# Mutating a minibinder against a Burkholderiales methyltransferase

The target was methylated-DNA--[protein]-cysteine S-methyltransferase from Burkholderiales.

Target sequence: MIWLHGFDTALGRCGIAWNERGVCGSQLPEATPNLSRDRLRQRFPAGRETDQLPPVIAAAVRAVQRLLSGQLNDDQELLAIVLDDSALPEFQRQVLAQTRLIPLGQTLSYGELAAQLGQPGAARAVGQAEGHNPFAPIVPCHRVLARGSAAGGFSAHGGLHTKLALLRLEARATADRPGRQAELPF

Starting minibinder: MKELLKGLTPEQAGEKLNVLFFEIMLKLKTKKERKRQRKIARRIYKAYGVKDPDQRIDEFEGDVEWFENN

This is the structural model for those sequences.
């Protein structure tokens, strides 16, 4: 059985899906709340919508809400969320597991992540795996971007603003930490 | 393009070109058009002395994949 829940965040309406093994999906907001709900139902056609959340799911919802409001200083709450990634291809599971280790307020390029996986030269395949991340933003695919893109100005594109907004929120939340990356130019 | 890249190191030029090619790639509707644009991007990166053009192309295509699914 798959359960579905839509919830509001500072960036718009998110969705979460879970089963008996854990969270099997989450999503960043679409342009409107109705589009967010429609996408969640499209991803999980057999899922049942509910407002009755198990405590671990309520905690996951709260963690995402706090992340998107810039209220998290580290990834402890997000890393505590149990994910059911059993339906994913092995390479994608490896990419997302490595992505999950990128600390809040930091980024990697697609090529750097590929090298960490022992597959230098697989940057495009990493990008494909990140683009189809079924657990955004719990698995923080927004922290993986092209070399130079944070400095180069992705600011003009409509769908781009969520990724950049998340990176800006995380940069502000970690501004006083030793070793953090330079502030993004957005 | 030459005005945009005037006075930049190859690394700085590569960063500007990544953004430009990302924007161009998002406007292309077919895989055939995207394959042709990839060849053009490779030639231009080489012309400006940018290291590892294929890695650069793979990276901005990673961002394209992300934006098309989010």
């Amino acid at each position: 059985m798959i359960w579905l829940h839509g919830f509001d965040t500072a960036l718009g309406r998110c969705g979460i899906a879970w089963n008996e093994r854990g969270v099997c999906g989450s999503q960043l907001p679409e342009a409107t709340p109705n589009l967010s709900r429609d996408r969640l139902r499209q991803r999980f056609p057999a899922g049942r919508e509910t407002d009755q959340l198990p405590p671990v799911i309520a905690a996951a919802v709260r963690a995402v809400q706090r992340l998107l409001s810039g209220q998290l200083n580290d990834d402890q709450e997000l890393l505590a969320i149990v994910l059911d990634d059993s339906a994913l291809p092995e390479f994608q599971r490896q990419v997302l597991a490595q992505t999950r280790l990128i600390p809040l307020g930091q980024t990697l390029s697609y090529g750097e992540l590929a090298a960490q996986l022992g597959q230098p030269g697989a940057a495009r395949a990493v990008g494909q795996a990140e683009g189809h991340n079924p657990f955004a933003p719990i698995v923080p695919c927004h922290r993986v971007l092209a070399r130079g893109s944070a400095a180069g100005g992705f600011s003009a594109h409509g769908g781009l603003h969520t990724k950049l907004a998340l990176l800006r929120l995380e940069a502000r939340a970690t501004a006083d930490r030793p070793g953090r990356q330079a502030e993004l130019p957005f | 393009m030459k005005e945009l890249l005037k006075g930049l190191t190859p690394e700085q030029a590569g960063e500007k070109l990544n953004v430009l090619f990302f924007e161009i790639m998002l406007k292309l509707k077919t895989k055939k058009e995207r394959k042709r644009q990839r060849k053009i991007a490779r030639r231009i990166y080489k012309a400006y002395g940018v290291k590892d053009p294929d890695q650069r192309i793979d990276e901005f295509e990673g961002d394209v994949e992300w934006f098309e699914n989010n």

All structures and binding changes described here were predicted by computation, not observed in experiments.

## D63→N

D63, on the binder's third helix, hydrogen-bonded to the target's Y110 and A146 backbone, rested against Y110, L145 and A146, and formed a salt bridge with K163. The D63→N mutant was predicted to bind more weakly than its parent, the best design so far, and was discarded.

No reliable bound arrangement emerged. Asparagine has nearly the shape of aspartate but lacks its charge and swaps a hydrogen-bond acceptor for a donor, which suggested that the carboxylate itself mattered.

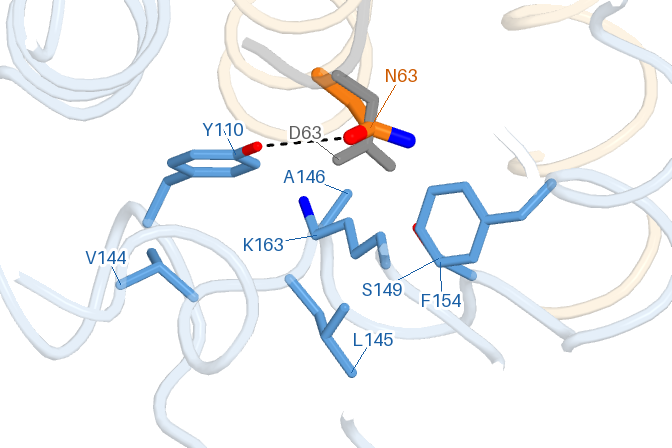
D63→N is shown with the old side chain in gray, the new one in orange, and target residues including Y110, A146 and K163 in blue. The close-ups each come from a single predicted structure, whose polar contacts are dashed; the text counts only contacts that most of the models share.

## D63→V

Valine next replaced the same aspartate, the partner of target Y110 and K163. Judged against the parent, the computed effect of D63→V was a reduction in binding, so D63 stayed.

The binder's placement was uncertain. Valine can form neither side-chain hydrogen bonds nor a salt bridge, and nonpolar contact alone probably could not compensate.

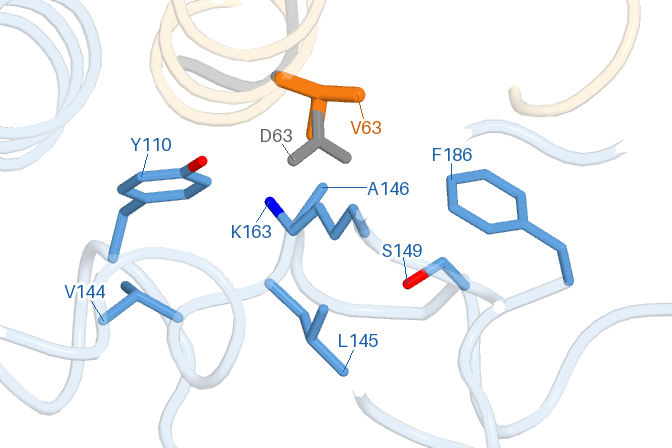
D63→V is shown near target Y110, L145, A146 and K163.

## D63→F

This mutation put an aromatic ring where D63 had met target Y110, L145 and A146. Carrying D63→F, the binder was expected to bind worse than the parent, and the mutation was dropped.

Again no dependable complex resulted. An amide, a branched group and a ring had all fallen short, so the likeliest common cause was the missing carboxylate.

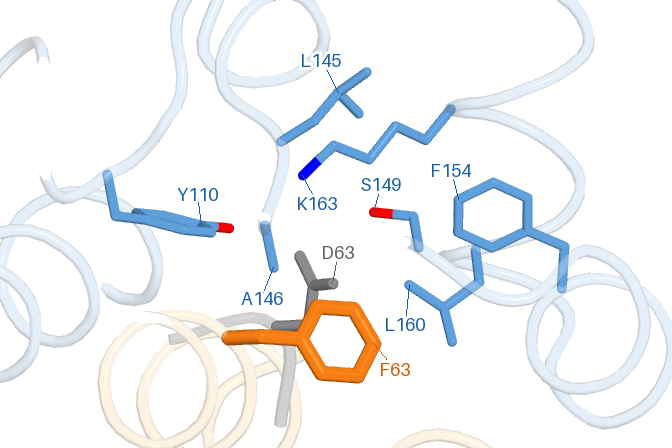
D63→F appears among target Y110, L145, F154 and L160.

## F60→E

F60, also on the binder's third helix, only grazed target A146. Taken on its own, F60→E appeared to disfavor binding in the model and was not kept.

The mutant could not be placed reliably, and so faint a contact did not explain the loss. The ring may have supported the binder's own fold, or another acid may have been unwelcome in an already acidic stretch.

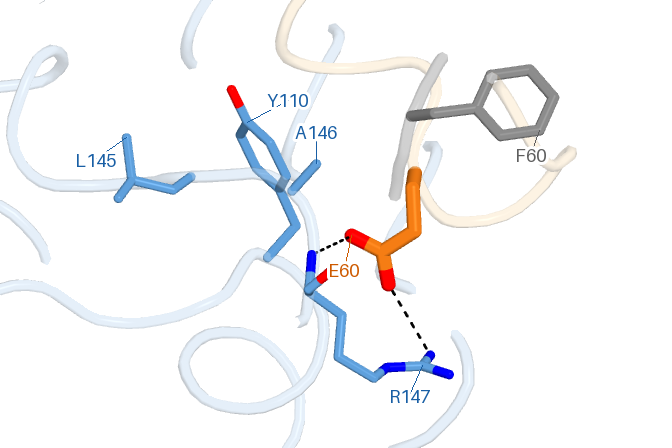
F60→E is drawn beside target Y110, L145, A146 and R147.

## E15→D/E59→L

E15, on the binder's first helix, lay against target G148. E59, on the third, hydrogen-bonded to target S109 and the backbones of G111 and R147, and touched Y110 and A146. With E15→D/E59→L in place, the binder was predicted to hold the target more loosely, and the parent stood.

No trustworthy contacts could be assigned. Leucine cannot reproduce glutamate's hydrogen bonds, making it the likelier cause, although this mutant alone could not separate the two mutations.

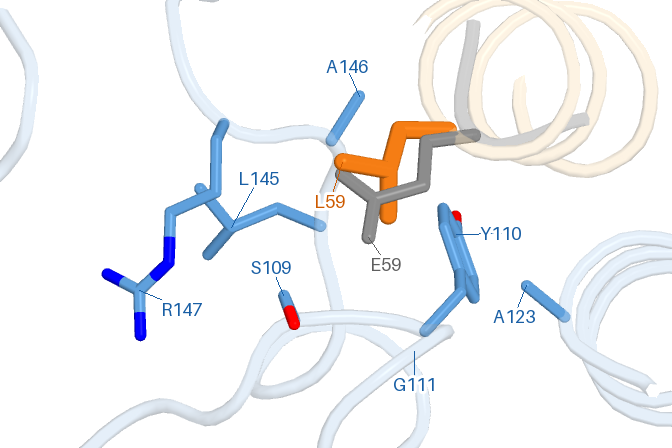
E59→L is shown with target S109, Y110, G111 and R147.

## E15→G/E59→S

Here glycine removed the binder side chain next to target G148, while serine shortened the one reaching S109, G111 and R147. The E15→G/E59→S mutant was expected to show weaker binding than the parent and was set aside.

Its position on the target was unresolved. Serine may have been too short to span glutamate's partners, and glycine may have loosened the first helix, but neither effect was isolated.

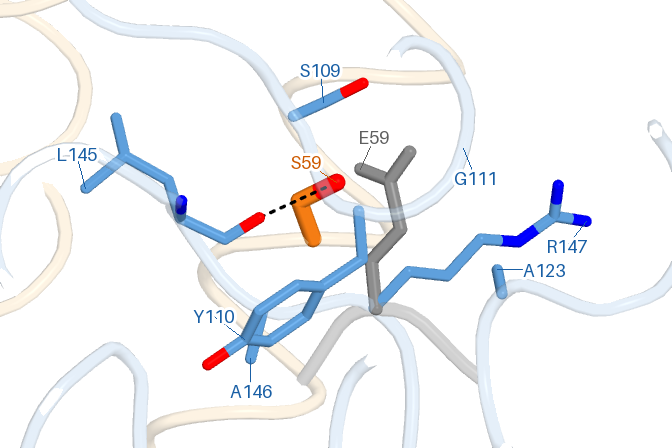
E59→S appears alongside target S109, G111, A146 and R147.

## D58→F/D63→L

Binder D58 lightly brushed target G121, A123 and R124, whereas D63 bonded to Y110, A146 and K163. The modelled effect of D58→F/D63→L was a decline in binding from the parent, and neither mutation was retained.

There was no convincing bound structure. Given the other replacements of D63, losing that carboxylate could have sufficed, leaving the role of D58→F unknown.

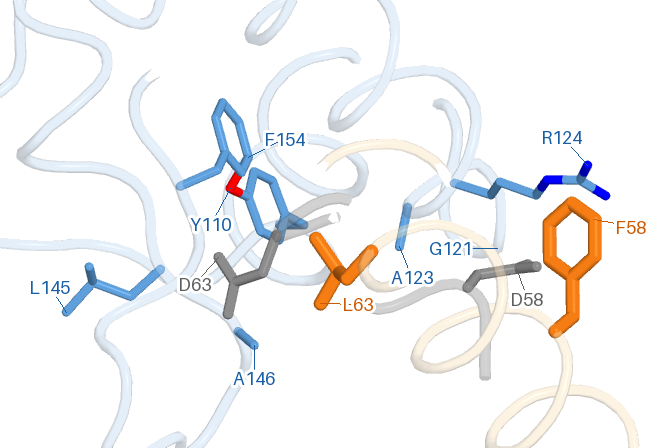
D58→F/D63→L is shown with target Y110, A123, R124 and A146.

## V19→I

V19, on the binder's first helix, sat against target G152. Carrying V19→I, the binder was predicted to bind much like the parent, so valine remained.

Isoleucine made only glancing contact with target S155. Its extra carbon apparently found little to fill along this loop.

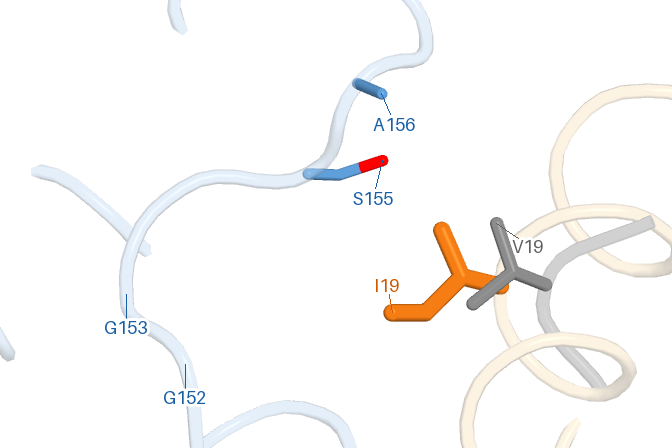
V19→I is drawn next to target G152, G153, S155 and A156.

## E15→D

This mutant shortened binder E15, the neighbor of target G148, while leaving E59 intact. Taken on its own, E15→D appeared to favor binding in the prediction, and the mutant became the parent.

D15 still touched G148, while binder D63 lost its contact with target L145 and its salt bridge to K163, so the contacts did not explain the gain. A shorter acid may simply have had less flexibility to give up. The result also pointed to E59→L as the liability in E15→D/E59→L.

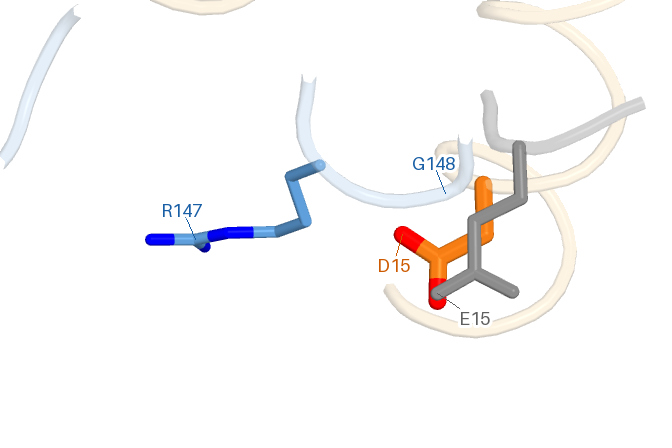
E15→D is shown beside target R147 and G148.

## E65→V

In the new parent, E65 on the third helix lay against target R124, G127 and Q128 and formed a salt bridge with R124. Once E65→V was introduced, the binder was computed to bind more tightly, and the mutation was carried forward with D15.

Valine kept only the Q128 contact. Binder E59 and D63 gained contacts with target A146 and L145, respectively, and binder G62 gained a backbone hydrogen bond to target Y110. In exchange, binder E59 lost a hydrogen bond to the Y110 backbone, and binder E61 and W66 lost packing against target R124 and E130, respectively. A compact, uncharged side chain may have let the helix settle in a way that outweighed the lost salt bridge.

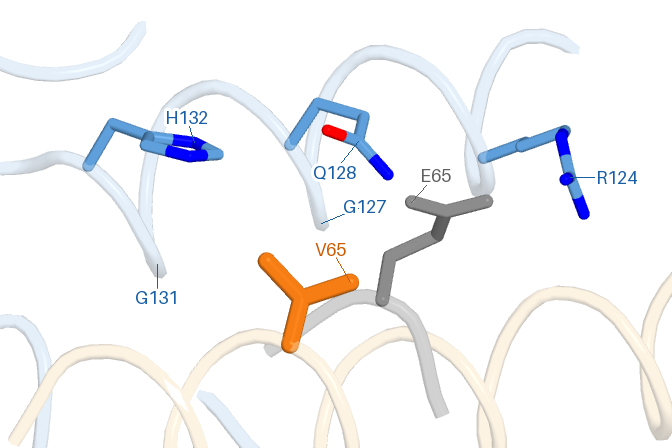
E65→V appears opposite target R124, G127 and Q128.

## F22→M

F22, on the binder's first helix, now leaned on target L160. The F22→M mutant was predicted to bind on par with the parent and was not adopted.

Methionine met target F154 instead, as did binder F67, while binder D63 lost contact with target L160. One set of hydrophobic contacts seemed to have replaced another of similar value.

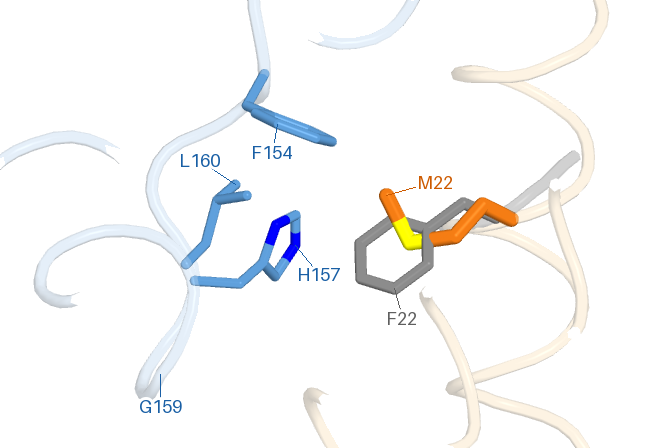
F22→M is shown among target F154, H157, G159 and L160.

## F67→Y/N70→H

Near the binder's C-terminus, F67 rested on target G158 and G159, and N70 skimmed L28, G131 and A136. Judged against the parent, the predicted effect of F67→Y/N70→H was improved binding, and both mutations were kept.

Y67 preserved the glycine contacts, and H70 settled against target G131. Glycines leave backbone exposed for flat rings to cover, which may have suited histidine. Tyrosine's added hydroxyl could also have contributed, and neither mutation was tested alone.

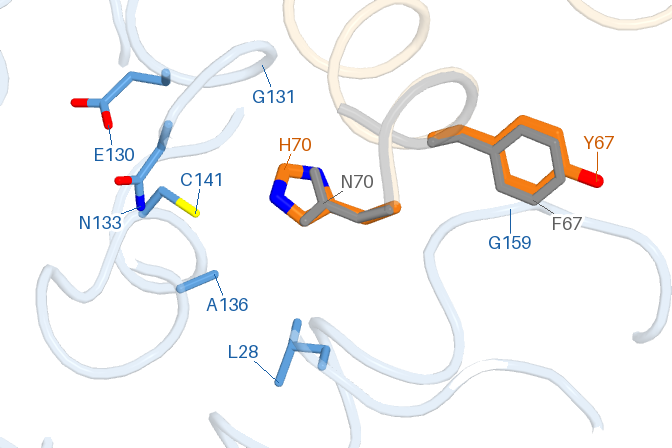
F67→Y/N70→H is drawn with target L28, G131, A136 and G159.

## N18→E

N18, on the binder's first helix, hydrogen-bonded to the backbone of target R147. Carrying N18→E, the binder was expected to bind about as well as the parent, which stayed unchanged.

Glutamate bonded to the backbones of target R147 and G148 and pressed against G148, while binder E59 regained its bond to the target's Y110 backbone. The cost of stripping water from a charged group may have cancelled these additions.

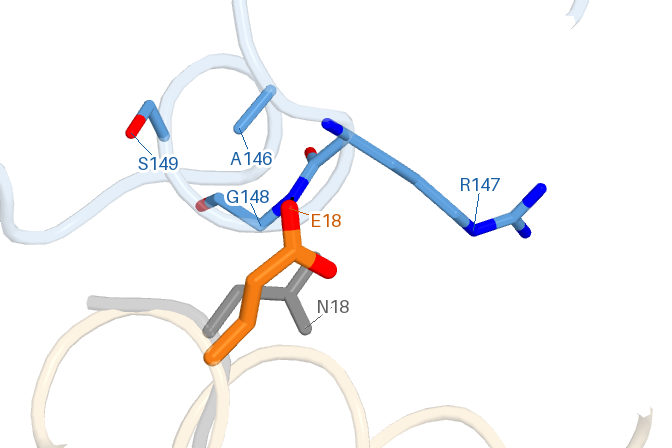
N18→E is shown along target A146, R147, G148 and S149.

## K27→R

K27, on the binder's first helix, had no lasting contact with the target. By itself, K27→R appeared neutral for computed binding, and lysine was retained.

Arginine found no steady partner either, so exchanging one positive side chain for another probably changed little at the interface.

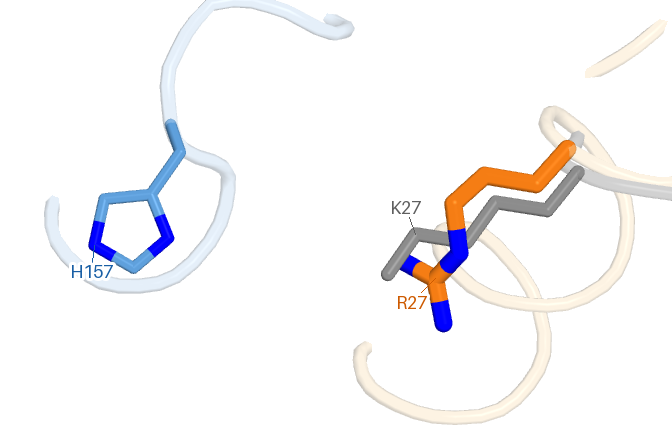
K27→R is drawn with target H157.

## Q55→E

Q55, on the binder's third helix, made only marginal contact with target G111. Once Q55→E was made, the binder was predicted to grip the target more tightly, and this mutant became the parent.

E55 sat against G111, and neighboring binder R56 gained contact with target R147. G111 lies near the start of a target helix, where negative charge is often favorable, which may explain why the acid suited this spot better than the amide.

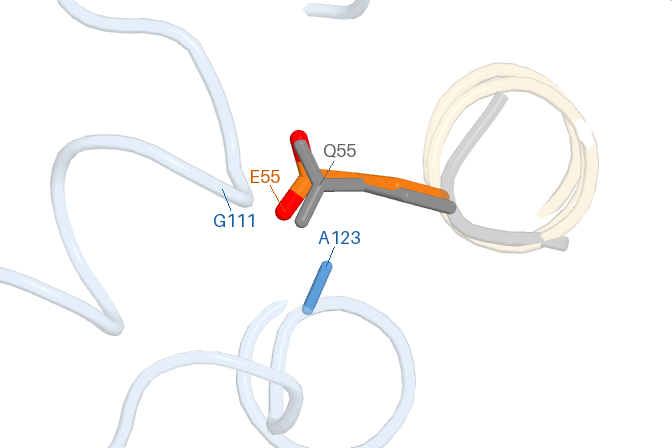
Q55→E appears near target G111 and A123.

## D15→A/R56→N

Binder D15 touched target R147 and G148, and binder R56 also lay against R147 despite their like charges. The D15→A/R56→N mutant was predicted to bind far more weakly than the parent and was rejected.

The binder shifted on the target. A15 made a backbone hydrogen bond to target T107, N56 had no stable partner, and binder D58 left target A123 and R124. Binder L4 and K16 met target P185 and L184, respectively, while binder N18 traded its bond to the R147 backbone for one to the side chain. Removing both an acid and a long packing partner near R147 may have released that loop, though the two mutations' shares could not be separated.

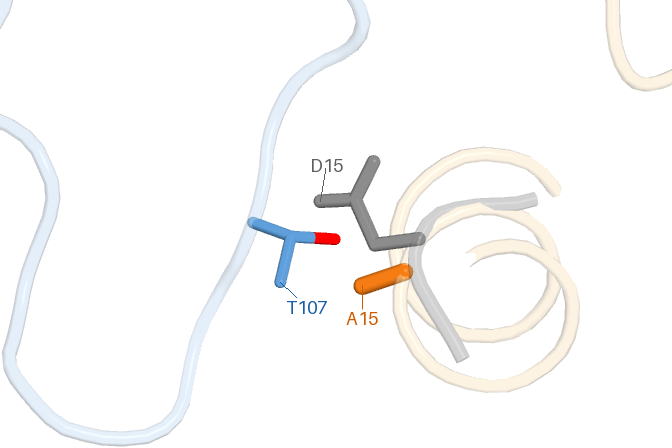
D15→A is shown with target T107, with the old binder laid onto the new pose.

## The resulting design

The best design combined E15→D/Q55→E/E65→V/F67→Y/N70→H. It was predicted to bind far better than the starting minibinder, with a confidently modelled interface.

Final sequence: MKELLKGLTPEQAGDKLNVLFFEIMLKLKTKKERKRQRKIARRIYKAYGVKDPDERIDEFEGDVVWYENH

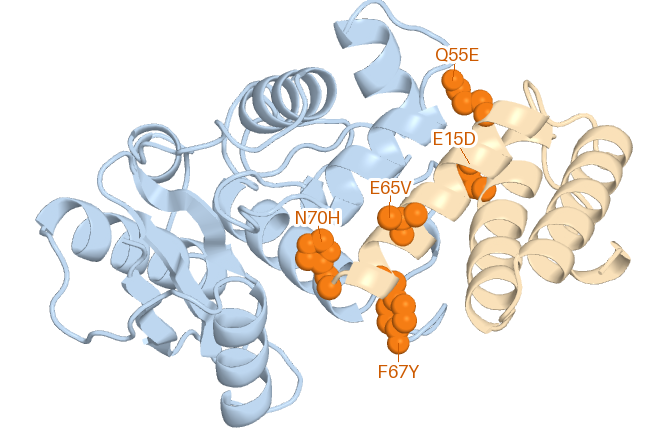
The whole final complex is shown with the target in pale blue, the binder in pale orange, and side chains that differ from the start as orange spheres.

## What the predictions favored against this target

The predictions favored an interface built around two acids on the binder's third helix. In the final complex, D63 hydrogen-bonded to target Y110, S149 and the A146 backbone and paired with K163, while E59 bonded to target S109 and the G111 and R147 backbones.

Around these, the preferred binder residues were a short acid at 15 beside target R147 and G148, glutamate at 55 against target G111, and a compact valine at 65 against target Q128. Binder Y67 and H70 were favored as a pair, resting on target glycines. Binder W66, never mutated, contacted target L28, C141, T162 and K163, and binder position 22 accepted either hydrophobic residue tried. The mutations at binder positions 18, 19 and 27 offered no predicted advantage.

The changes to avoid were neutral replacements for D63, an acid in place of F60, and the joint loss of D15 and R56. Replacing E59 was probably unfavorable too, although it was only ever changed alongside another residue.